A tyrosine projecting from a helix was the landmark of the binding site on the target, a plasmid stabilization protein from Enterobacterales. It shared a largely helical surface with a phenylalanine and several acidic side chains. The starting design was an 88-residue minibinder.

Target sequence: MEDDISLVWELNALNDREDIFEYLYEFSPISADRTDEIIESVEDILISSPLAGVCKEGIQGRCFILTSVPFNIYYDFDGRVIRILRVLHQKQQFPKLAASY

Starting binder sequence: NSEVEKFFNEVVKDNKPISISELPKILSSFVGEKLPEVEPEVQFEFKKDVRKLFAKKGKKEVSREELKEIFREAIELNRDYIEEVLSQ

A model of the two together, with the target as the first chain:
Amino acid sequence: MEDDISLVWELNALNDREDIFEYLYEFSPISADRTDEIIESVEDILISSPLAGVCKEGIQGRCFILTSVPFNIYYDFDGRVIRILRVLHQKQQFPKLAASY
Amino acid sequence: NSEVEKFFNEVVKDNKPISISELPKILSSFVGEKLPEVEPEVQFEFKKDVRKLFAKKGKKEVSREELKEIFREAIELNRDYIEEVLSQ
């Protein structure tokens, strides 16, 4: 297996991580740091298993569910590059494609 | 060295403790004024390092001098990507 799969965090996903950290930090710096470490660890998981996330109705790409923190990772994979699009709380919804004519 | 000092003299003029709630605006200003040419991923890592170093102080407010030292340490942690921009 060659090292030809790469992973990038899209700007919106980096902003999501920053927002989550900022929110949690005011209540518990330890929880904020630990949560971001868990979110970041998804890199190793997805590089090893790019198709681990599930396809969901109405979204492009896949959703990887983190079980130890209440956040979902929305990403796509084109066969070579994993693009992490959003990191959203389980109660938030990734914007669905609107089929409106 | 001097870019952190200049920034704090311009933007963080009060000599009172800086709280966690003030940090996001200070970070956004620093990145926008001093690191605008730096890649977004590097900007993110710098801000994350500042927040982690702030957390290591174990308190919700730090002195102005403590925050300057945190910024300098975060710059050093990211020196390959941002020190050249700051040193001109």
């Amino acid at each position: 297996m060659e090292d030809d799969i790469s992973l990038v965090w899209e700007l919106n996903a980096l902003n999501d991580r920053e927002d989550i950290f900022e929110y949690l930090y005011e209540f518990s710096p330890i929880s904020a740091d630990r949560t971001d470490e868990i979110i970041e660890s998804v890199e190793d998981i997805l590089i090893s298993s790019p198709l681990a996330g599930v396809c969901k109705e109405g979204i492009q790409g896949r959703c990887f569910i983190l079980t130890s923190v209440p956040f979902n990772i929305y990403y796509d994979f084109d066969g070579r590059v994993i693009r992490i699009l959003r990191v959203l709380h389980q109660k938030q919804q990734f914007p669905k494609l609107a089929a409106s004519y | 060295n001097s870019e952190v000092e200049k920034f704090f003299n311009e933007v963080v003029k009060d000599n009172k403790p800086i709280s966690i709630s003030e940090l996001p605006k200070i970070l956004s200003s620093f990145v926008g004024e001093k690191l605008p040419e730096v890649e977004p991923e590097v900007q993110f890592e710098f801000k994350k390092d500042v927040r982690k170093l702030f957390a290591k102080k174990g308190k919700k407010e730090v002195s102005r001098e403590e925050l300057k030292e945190i910024f300098r340490e975060a710059i050093e942690l990211n020196r390959d990507y941002i020190e050249e921009v700051l040193s001109q």

All structures were predicted, and every binding outcome was computed from their interfaces rather than measured.

The binder approached mainly through helix 3, with helix 2 alongside. Each step applied one or more replacements to the best design so far, initially the starting binder.

## Step 1: p.Pro40Ser

When the binder carried p.Pro40Ser, its predicted affinity held steady. Pro40, in helix 3, only grazed target Leu11 and Leu14, as did serine, suggesting that little depended on the proline ring. The replacement was not kept.

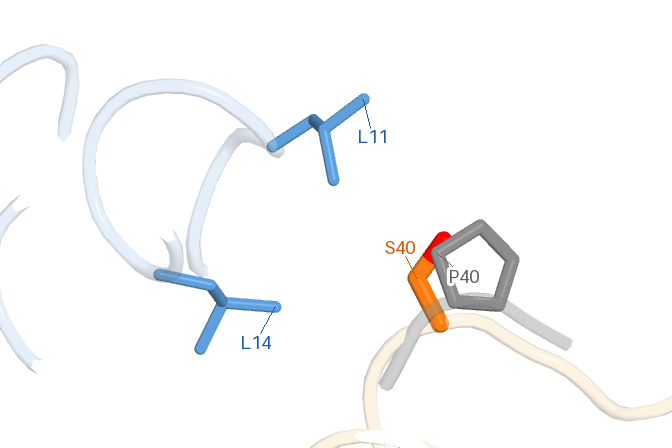
The p.Pro40Ser site, with the old side chain in gray, the new one in orange, and target Leu11 and Leu14 in blue. Only one of the repeated predictions is pictured each time, with dashes for its possible hydrogen bonds; only those that persist from model to model count as bonds in the text.

## Step 2: p.Phe44Leu

Relative to the best design so far, p.Phe44Leu lowered predicted affinity. Phe44, in helix 3, had rested against target Leu14, Arg17 and Glu18, whereas the variant could not be placed reliably. Leucine probably covered this surface less well than a broad aromatic ring. Phenylalanine stayed.

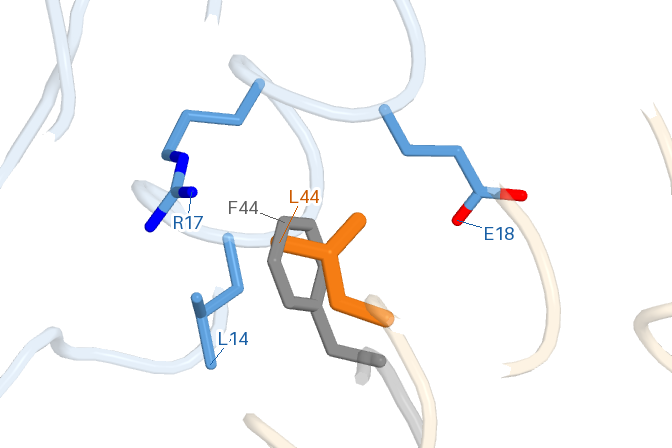
Replacement p.Phe44Leu beside target Leu14, Arg17 and Glu18.

## Step 3: p.Lys47His

With p.Lys47His, modelled binding went down sharply. Lys47, in helix 3, had packed against target Glu18 and formed a salt bridge with it. The variant had no dependable binding geometry, perhaps because histidine is shorter and mostly uncharged. Lysine was retained.

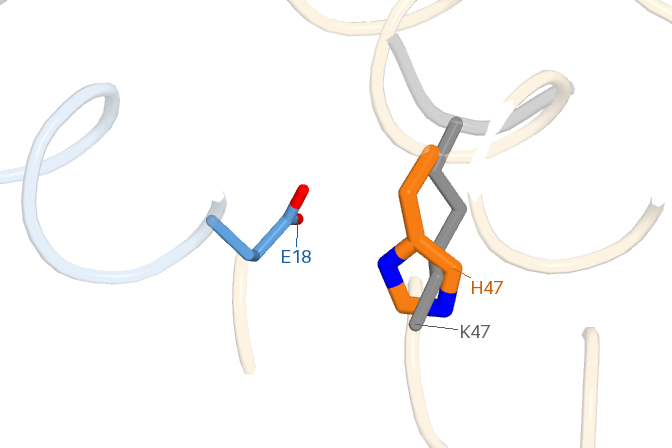
Replacement p.Lys47His beside target Glu18.

## Step 4: p.Ile20Glu/p.Pro40Ser

In the predictions, p.Ile20Glu/p.Pro40Ser appeared to compromise binding. Ile20, in helix 2, had lain against target Tyr25, and binder Pro40 near the target leucines; the variant's placement was uncertain. Because serine alone had been neutral, exchanging hydrophobic isoleucine for charged glutamate was the likelier cause in this background. The pair was dropped.

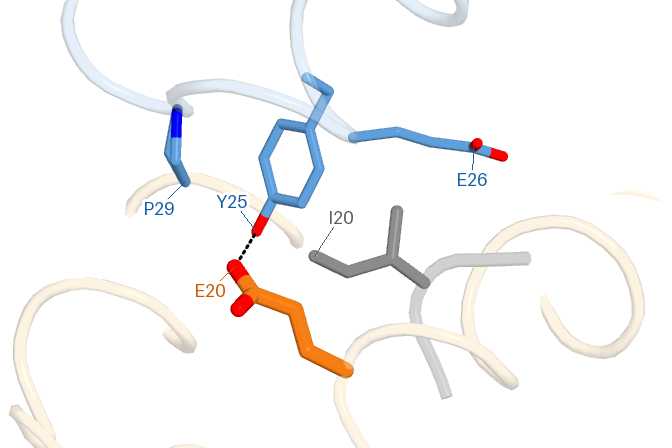
Replacement p.Ile20Glu with target Tyr25, Glu26 and Pro29.

## Step 5: p.Phe44Lys/p.Lys47Gly

With p.Phe44Lys/p.Lys47Gly, the binder ranked far below the best design so far in predicted binding. Helix 3 lost both the ring that had covered target Leu14, Arg17 and Glu18 and the lysine paired with that glutamate, and no reliable complex emerged. Either loss, or glycine's tendency to loosen helices, could have contributed. Neither replacement was kept.

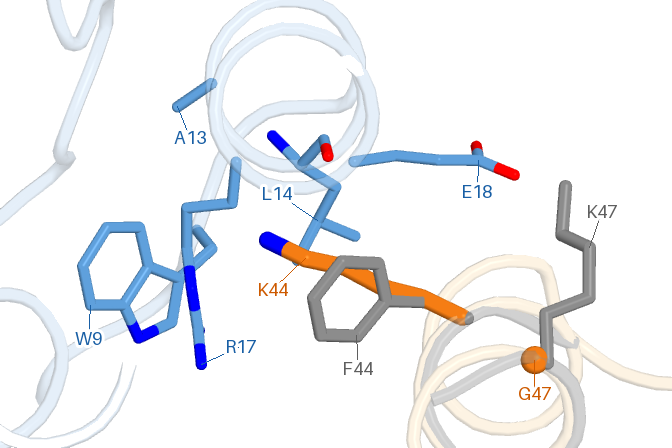
The p.Phe44Lys/p.Lys47Gly variant superposed on the earlier pose, with target Trp9, Ala13, Leu14, Arg17 and Glu18.

## Step 6: p.Phe44Met/p.Lys48Asn

With p.Phe44Met/p.Lys48Asn, computed affinity fell steeply. Lys48, in helix 3, had formed salt bridges to target Asp36 and Glu40, which neutral asparagine could not reproduce, while flexible methionine replaced the flat ring one turn away. The variant lacked a trustworthy orientation and was discarded, with the two effects unresolved.

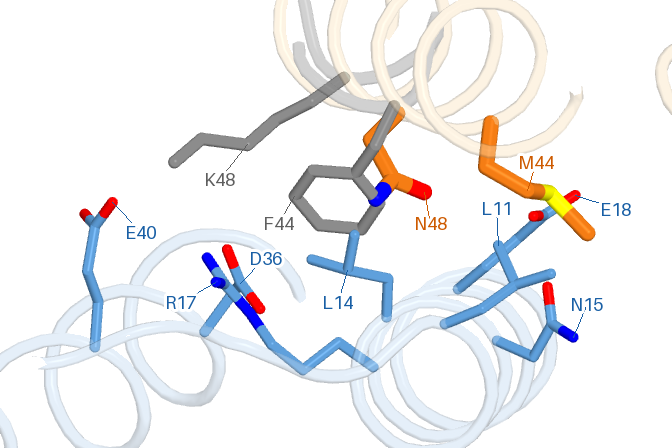
Replacements p.Phe44Met/p.Lys48Asn with target Leu11, Leu14, Asn15, Arg17, Glu18, Asp36 and Glu40.

## Step 7: p.Lys47Arg

When the binder carried p.Lys47Arg, its expected affinity was essentially unchanged. Arginine preserved the packing and salt bridge with target Glu18, and binder Lys52 gained packing against target Asp33. Either long, positive side chain seemed adequate here, and lysine remained.

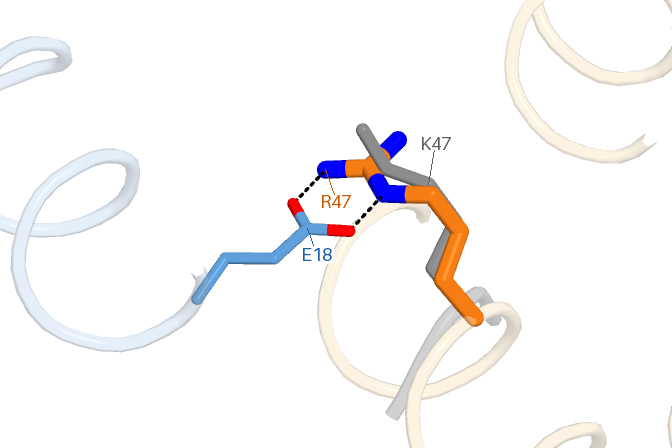
Replacement p.Lys47Arg beside target Glu18.

## Step 8: p.Phe54Ile

Against the best design so far, p.Phe54Ile kept predicted affinity at baseline. Phe54, in helix 3, had met target Tyr25 through packing and a backbone hydrogen bond, while isoleucine merely brushed it. Those contacts were apparently dispensable, but the replacement was not adopted.

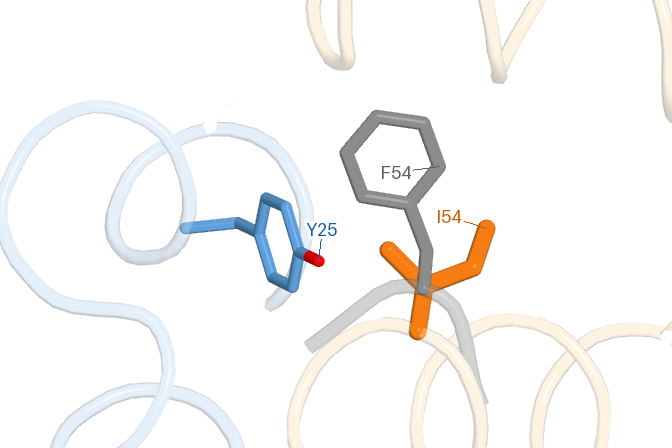
Replacement p.Phe54Ile beside target Tyr25.

## Step 9: p.Phe44Leu/p.Glu61Lys

With p.Phe44Leu/p.Glu61Lys, modelled binding went down. The ring facing target Leu14, Arg17 and Glu18 was again removed, and the complex was again poorly defined. Binder Glu61, in a loop, had made no lasting target contact. Leucine alone had fared similarly, so the charge reversal offered no evident rescue. Both were set aside.

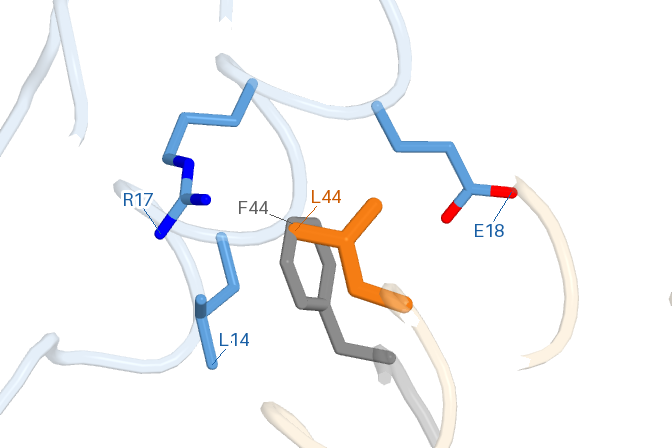
The p.Phe44Leu component with target Leu14, Arg17 and Glu18.

## Step 10: p.Arg51Met

In the predictions, p.Arg51Met appeared to boost binding greatly. Arg51, in helix 3, had packed against target Glu18 and Phe21, forming a salt bridge with the former. Methionine instead lay against target Phe21, Glu22 and Tyr25, with a backbone hydrogen bond to the tyrosine. Its flexible, nonpolar side chain probably suited this aromatic patch better than a charged group.

Nearby, binder Phe44 traded target Leu14 for Asp36, and binder Lys48 gained packing on target Phe21 while losing its bridge to target Glu40. Binder Glu41 also came near the like-charged target Glu43. This variant became the best design so far.

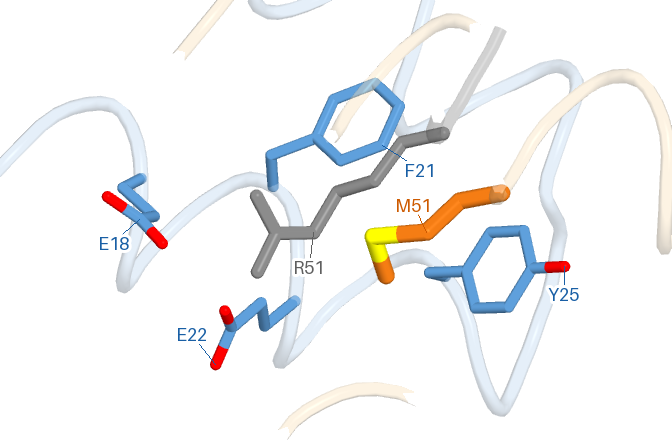
Replacement p.Arg51Met with target Glu18, Phe21, Glu22 and Tyr25.

## Step 11: p.Glu33Gln

With p.Glu33Gln, the binder ranked alongside the best design so far in predicted binding. Neither side chain at this helix 2 position engaged the target consistently, which plausibly made the charge unimportant. Glutamate was retained.

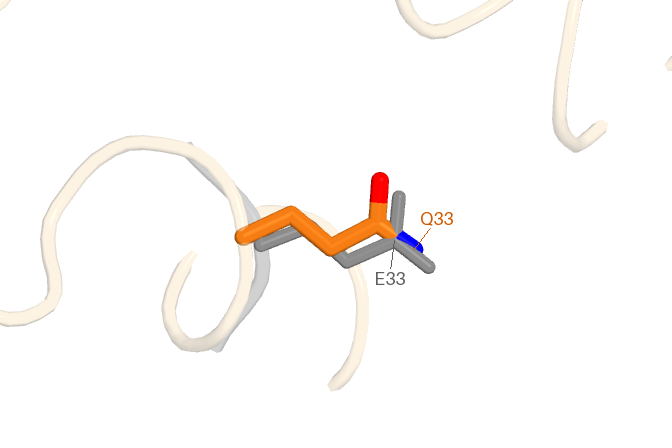
Replacement p.Glu33Gln, with no target residue near enough to be drawn.

## Step 12: p.Phe44Leu/p.Ala55Leu

With p.Phe44Leu/p.Ala55Leu, computed affinity fell markedly. Phe44 had by now packed against target Arg17, Glu18, Phe21 and Asp36; leucine reached only Arg17 and Glu18. Farther along helix 3, Ala55 had fitted against target Tyr25 and Pro29, whereas leucine kept only the proline. Losing these contacts with the target's aromatic rings offered a likely explanation, although neither replacement was isolated in this background. The pair was rejected.

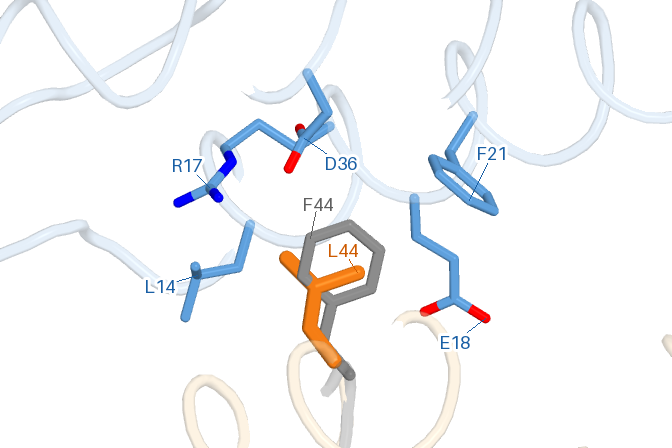
The p.Phe44Leu component with target Leu14, Arg17, Glu18, Phe21 and Asp36.

## Step 13: p.Lys48Tyr

When the binder carried p.Lys48Tyr, its predicted affinity dropped substantially. Despite lying near the positive target Arg17, Lys48 had combined packing on target Phe21 with a salt bridge to target Asp36. The variant could not be positioned with confidence, possibly because tyrosine removed the charge and added bulk. Lysine stayed.

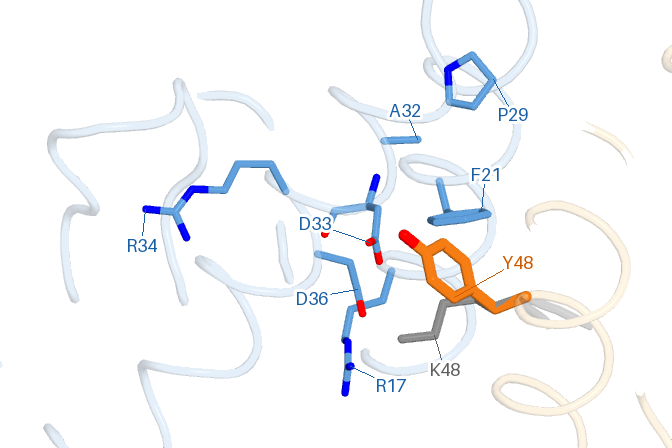
The p.Lys48Tyr variant superposed on the earlier pose, with target Arg17, Phe21, Pro29, Ala32, Asp33, Arg34 and Asp36.

## Step 14: p.Ile20Glu/p.Glu37Asn

Relative to the best design so far, p.Ile20Glu/p.Glu37Asn raised predicted affinity. Glutamate kept isoleucine's packing against target Tyr25 and added a hydrogen bond to it, as a carboxylate can with a phenolic hydroxyl. Binder position 37, in a loop, made no persistent target contact before or after.

The hydrogen bond was a plausible contributor, but the replacements were not tested separately. Glu20 had also appeared in the unfavorable pair of step 4, before Met51 was present, so its value may have depended on context. Both replacements were carried forward with Met51.

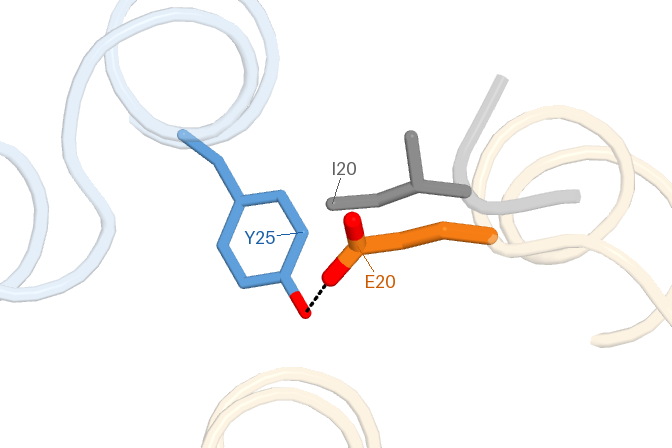
The p.Ile20Glu component beside target Tyr25.

## Step 15: p.Lys52His

With p.Lys52His, modelled binding went down sharply. Lys52, in helix 3, had lain against target Phe21 and Asp33 and formed a salt bridge with the aspartate. Histidine offered only a hydrogen bond to that residue, apparently a poor substitute for a long hydrocarbon stem and a charged tip. It was not kept.

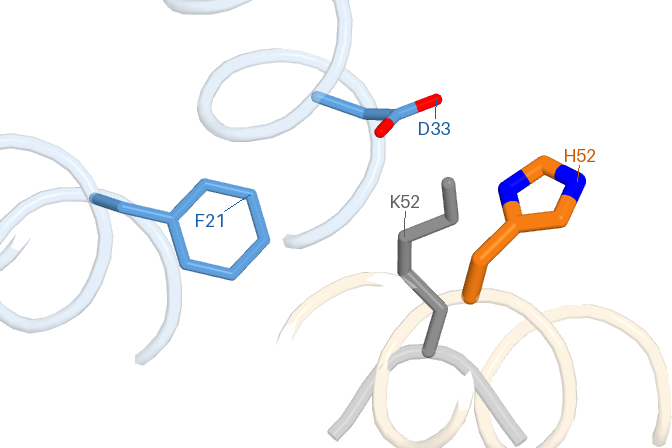
Replacement p.Lys52His with target Phe21 and Asp33.

## Step 16: p.Pro36Leu/p.Lys47Arg

In the predictions, p.Pro36Leu/p.Lys47Arg appeared to weaken binding. Arginine retained lysine's interactions with target Glu18 and added a salt bridge to target Glu22, while binder Lys52 lost its packing on target Phe21. Binder loop position 36 had no stable target contact in either form. These mixed changes did not clearly explain the decline; since arginine had earlier been neutral, losing proline's rigidity may have mattered. Neither replacement was retained.

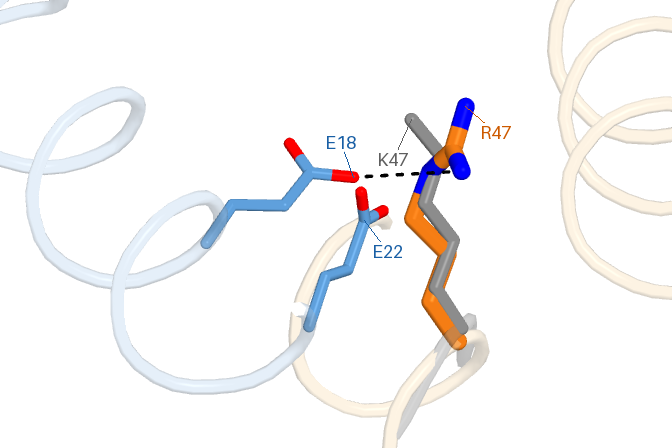
The p.Lys47Arg component with target Glu18 and Glu22.

## Step 17: p.Glu41Phe/p.Phe44Tyr

With p.Glu41Phe/p.Phe44Tyr, the binder ranked far below the best design so far in predicted binding. Glu41, in helix 3, had packed against target Leu14, whereas phenylalanine only skimmed target Leu14, Arg17 and Glu40. Binder Tyr44 gained a hydrogen bond to target Asp36 but lost the packing on target Phe21. Binder Lys47 and Lys48 also ceased to pack against target Glu18 and Asp36, respectively. The looser fit probably outweighed the new bond, though neither replacement could be singled out. Both were discarded.

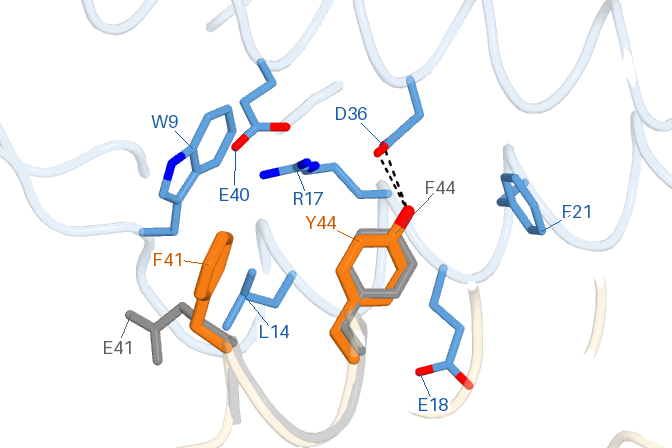
Replacements p.Glu41Phe/p.Phe44Tyr with target Trp9, Leu14, Arg17, Glu18, Phe21, Asp36 and Glu40.

## Step 18: p.Pro24Leu

With p.Pro24Leu, computed affinity stayed about where it was. Pro24, in helix 2, by then made only glancing contact with target Glu22, and leucine had no consistent partner. Binder Glu20 lost its hydrogen bond to target Tyr25 without evident cost, a reason for caution in crediting that bond for step 14. Proline remained.

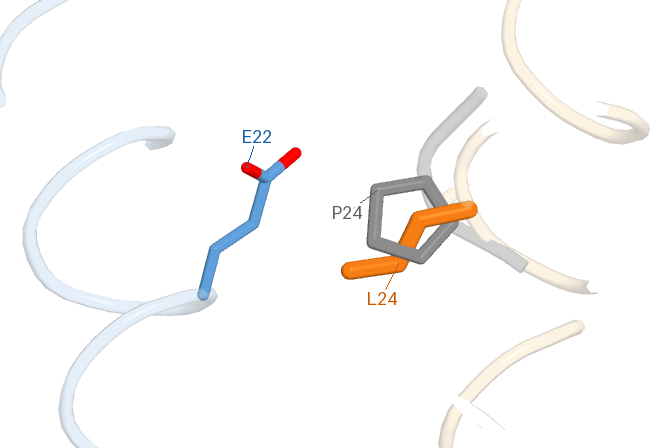
Replacement p.Pro24Leu beside target Glu22.

## Step 19: p.Phe44Asp

When the binder carried p.Phe44Asp, its predicted affinity fell steeply. The ring spanning target Arg17, Glu18, Phe21 and Asp36 was gone, and no credible bound arrangement emerged. Aspartate presumably both sacrificed packing and brought a negative charge toward the target's acids. Phenylalanine was kept.

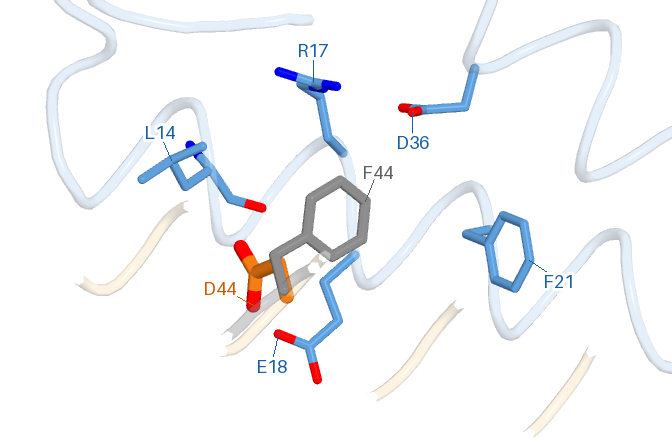
The p.Phe44Asp variant superposed on the earlier pose, with target Leu14, Arg17, Glu18, Phe21 and Asp36.

## Final design and target preferences

The best design overall carried p.Ile20Glu/p.Glu37Asn/p.Arg51Met. Its interface was modelled with confidence, and its predicted binding was far better than that of the starting design.

Final binder sequence: NSEVEKFFNEVVKDNKPISESELPKILSSFVGEKLPNVEPEVQFEFKKDVMKLFAKKGKKEVSREELKEIFREAIELNRDYIEEVLSQ

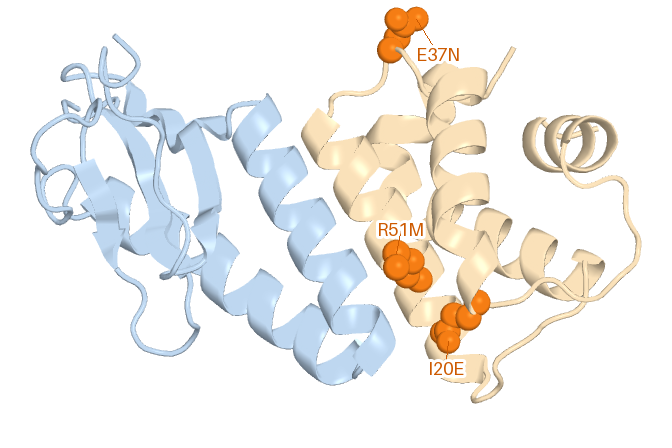
The final complex, with the target in pale blue, the binder in pale orange, and side chains differing from the start as orange spheres.

The predictions favored a binder helix that combined nonpolar packing around target Phe21 and Tyr25 with positive charges directed at the surrounding acids. On the binder, this meant methionine at position 51, phenylalanine at 44 and possibly a small residue such as alanine at 55. Long, cationic side chains were favored at binder positions 47, 48 and 52, opposite target Glu18, Asp36 and Asp33, respectively. Lysine served at each, and arginine alone was tolerated at 47. Binder Glu20 and Asn37 were favored as a pair once Met51 was present, while positions 24, 33, 40 and 54 were indifferent to the single replacements tried.

The predictions argued against histidine at binder position 47 or 52, tyrosine at 48, and every tested variant lacking Phe44. They also cautioned against trading close packing on the target's aromatic patch for an extra hydrogen bond or salt bridge.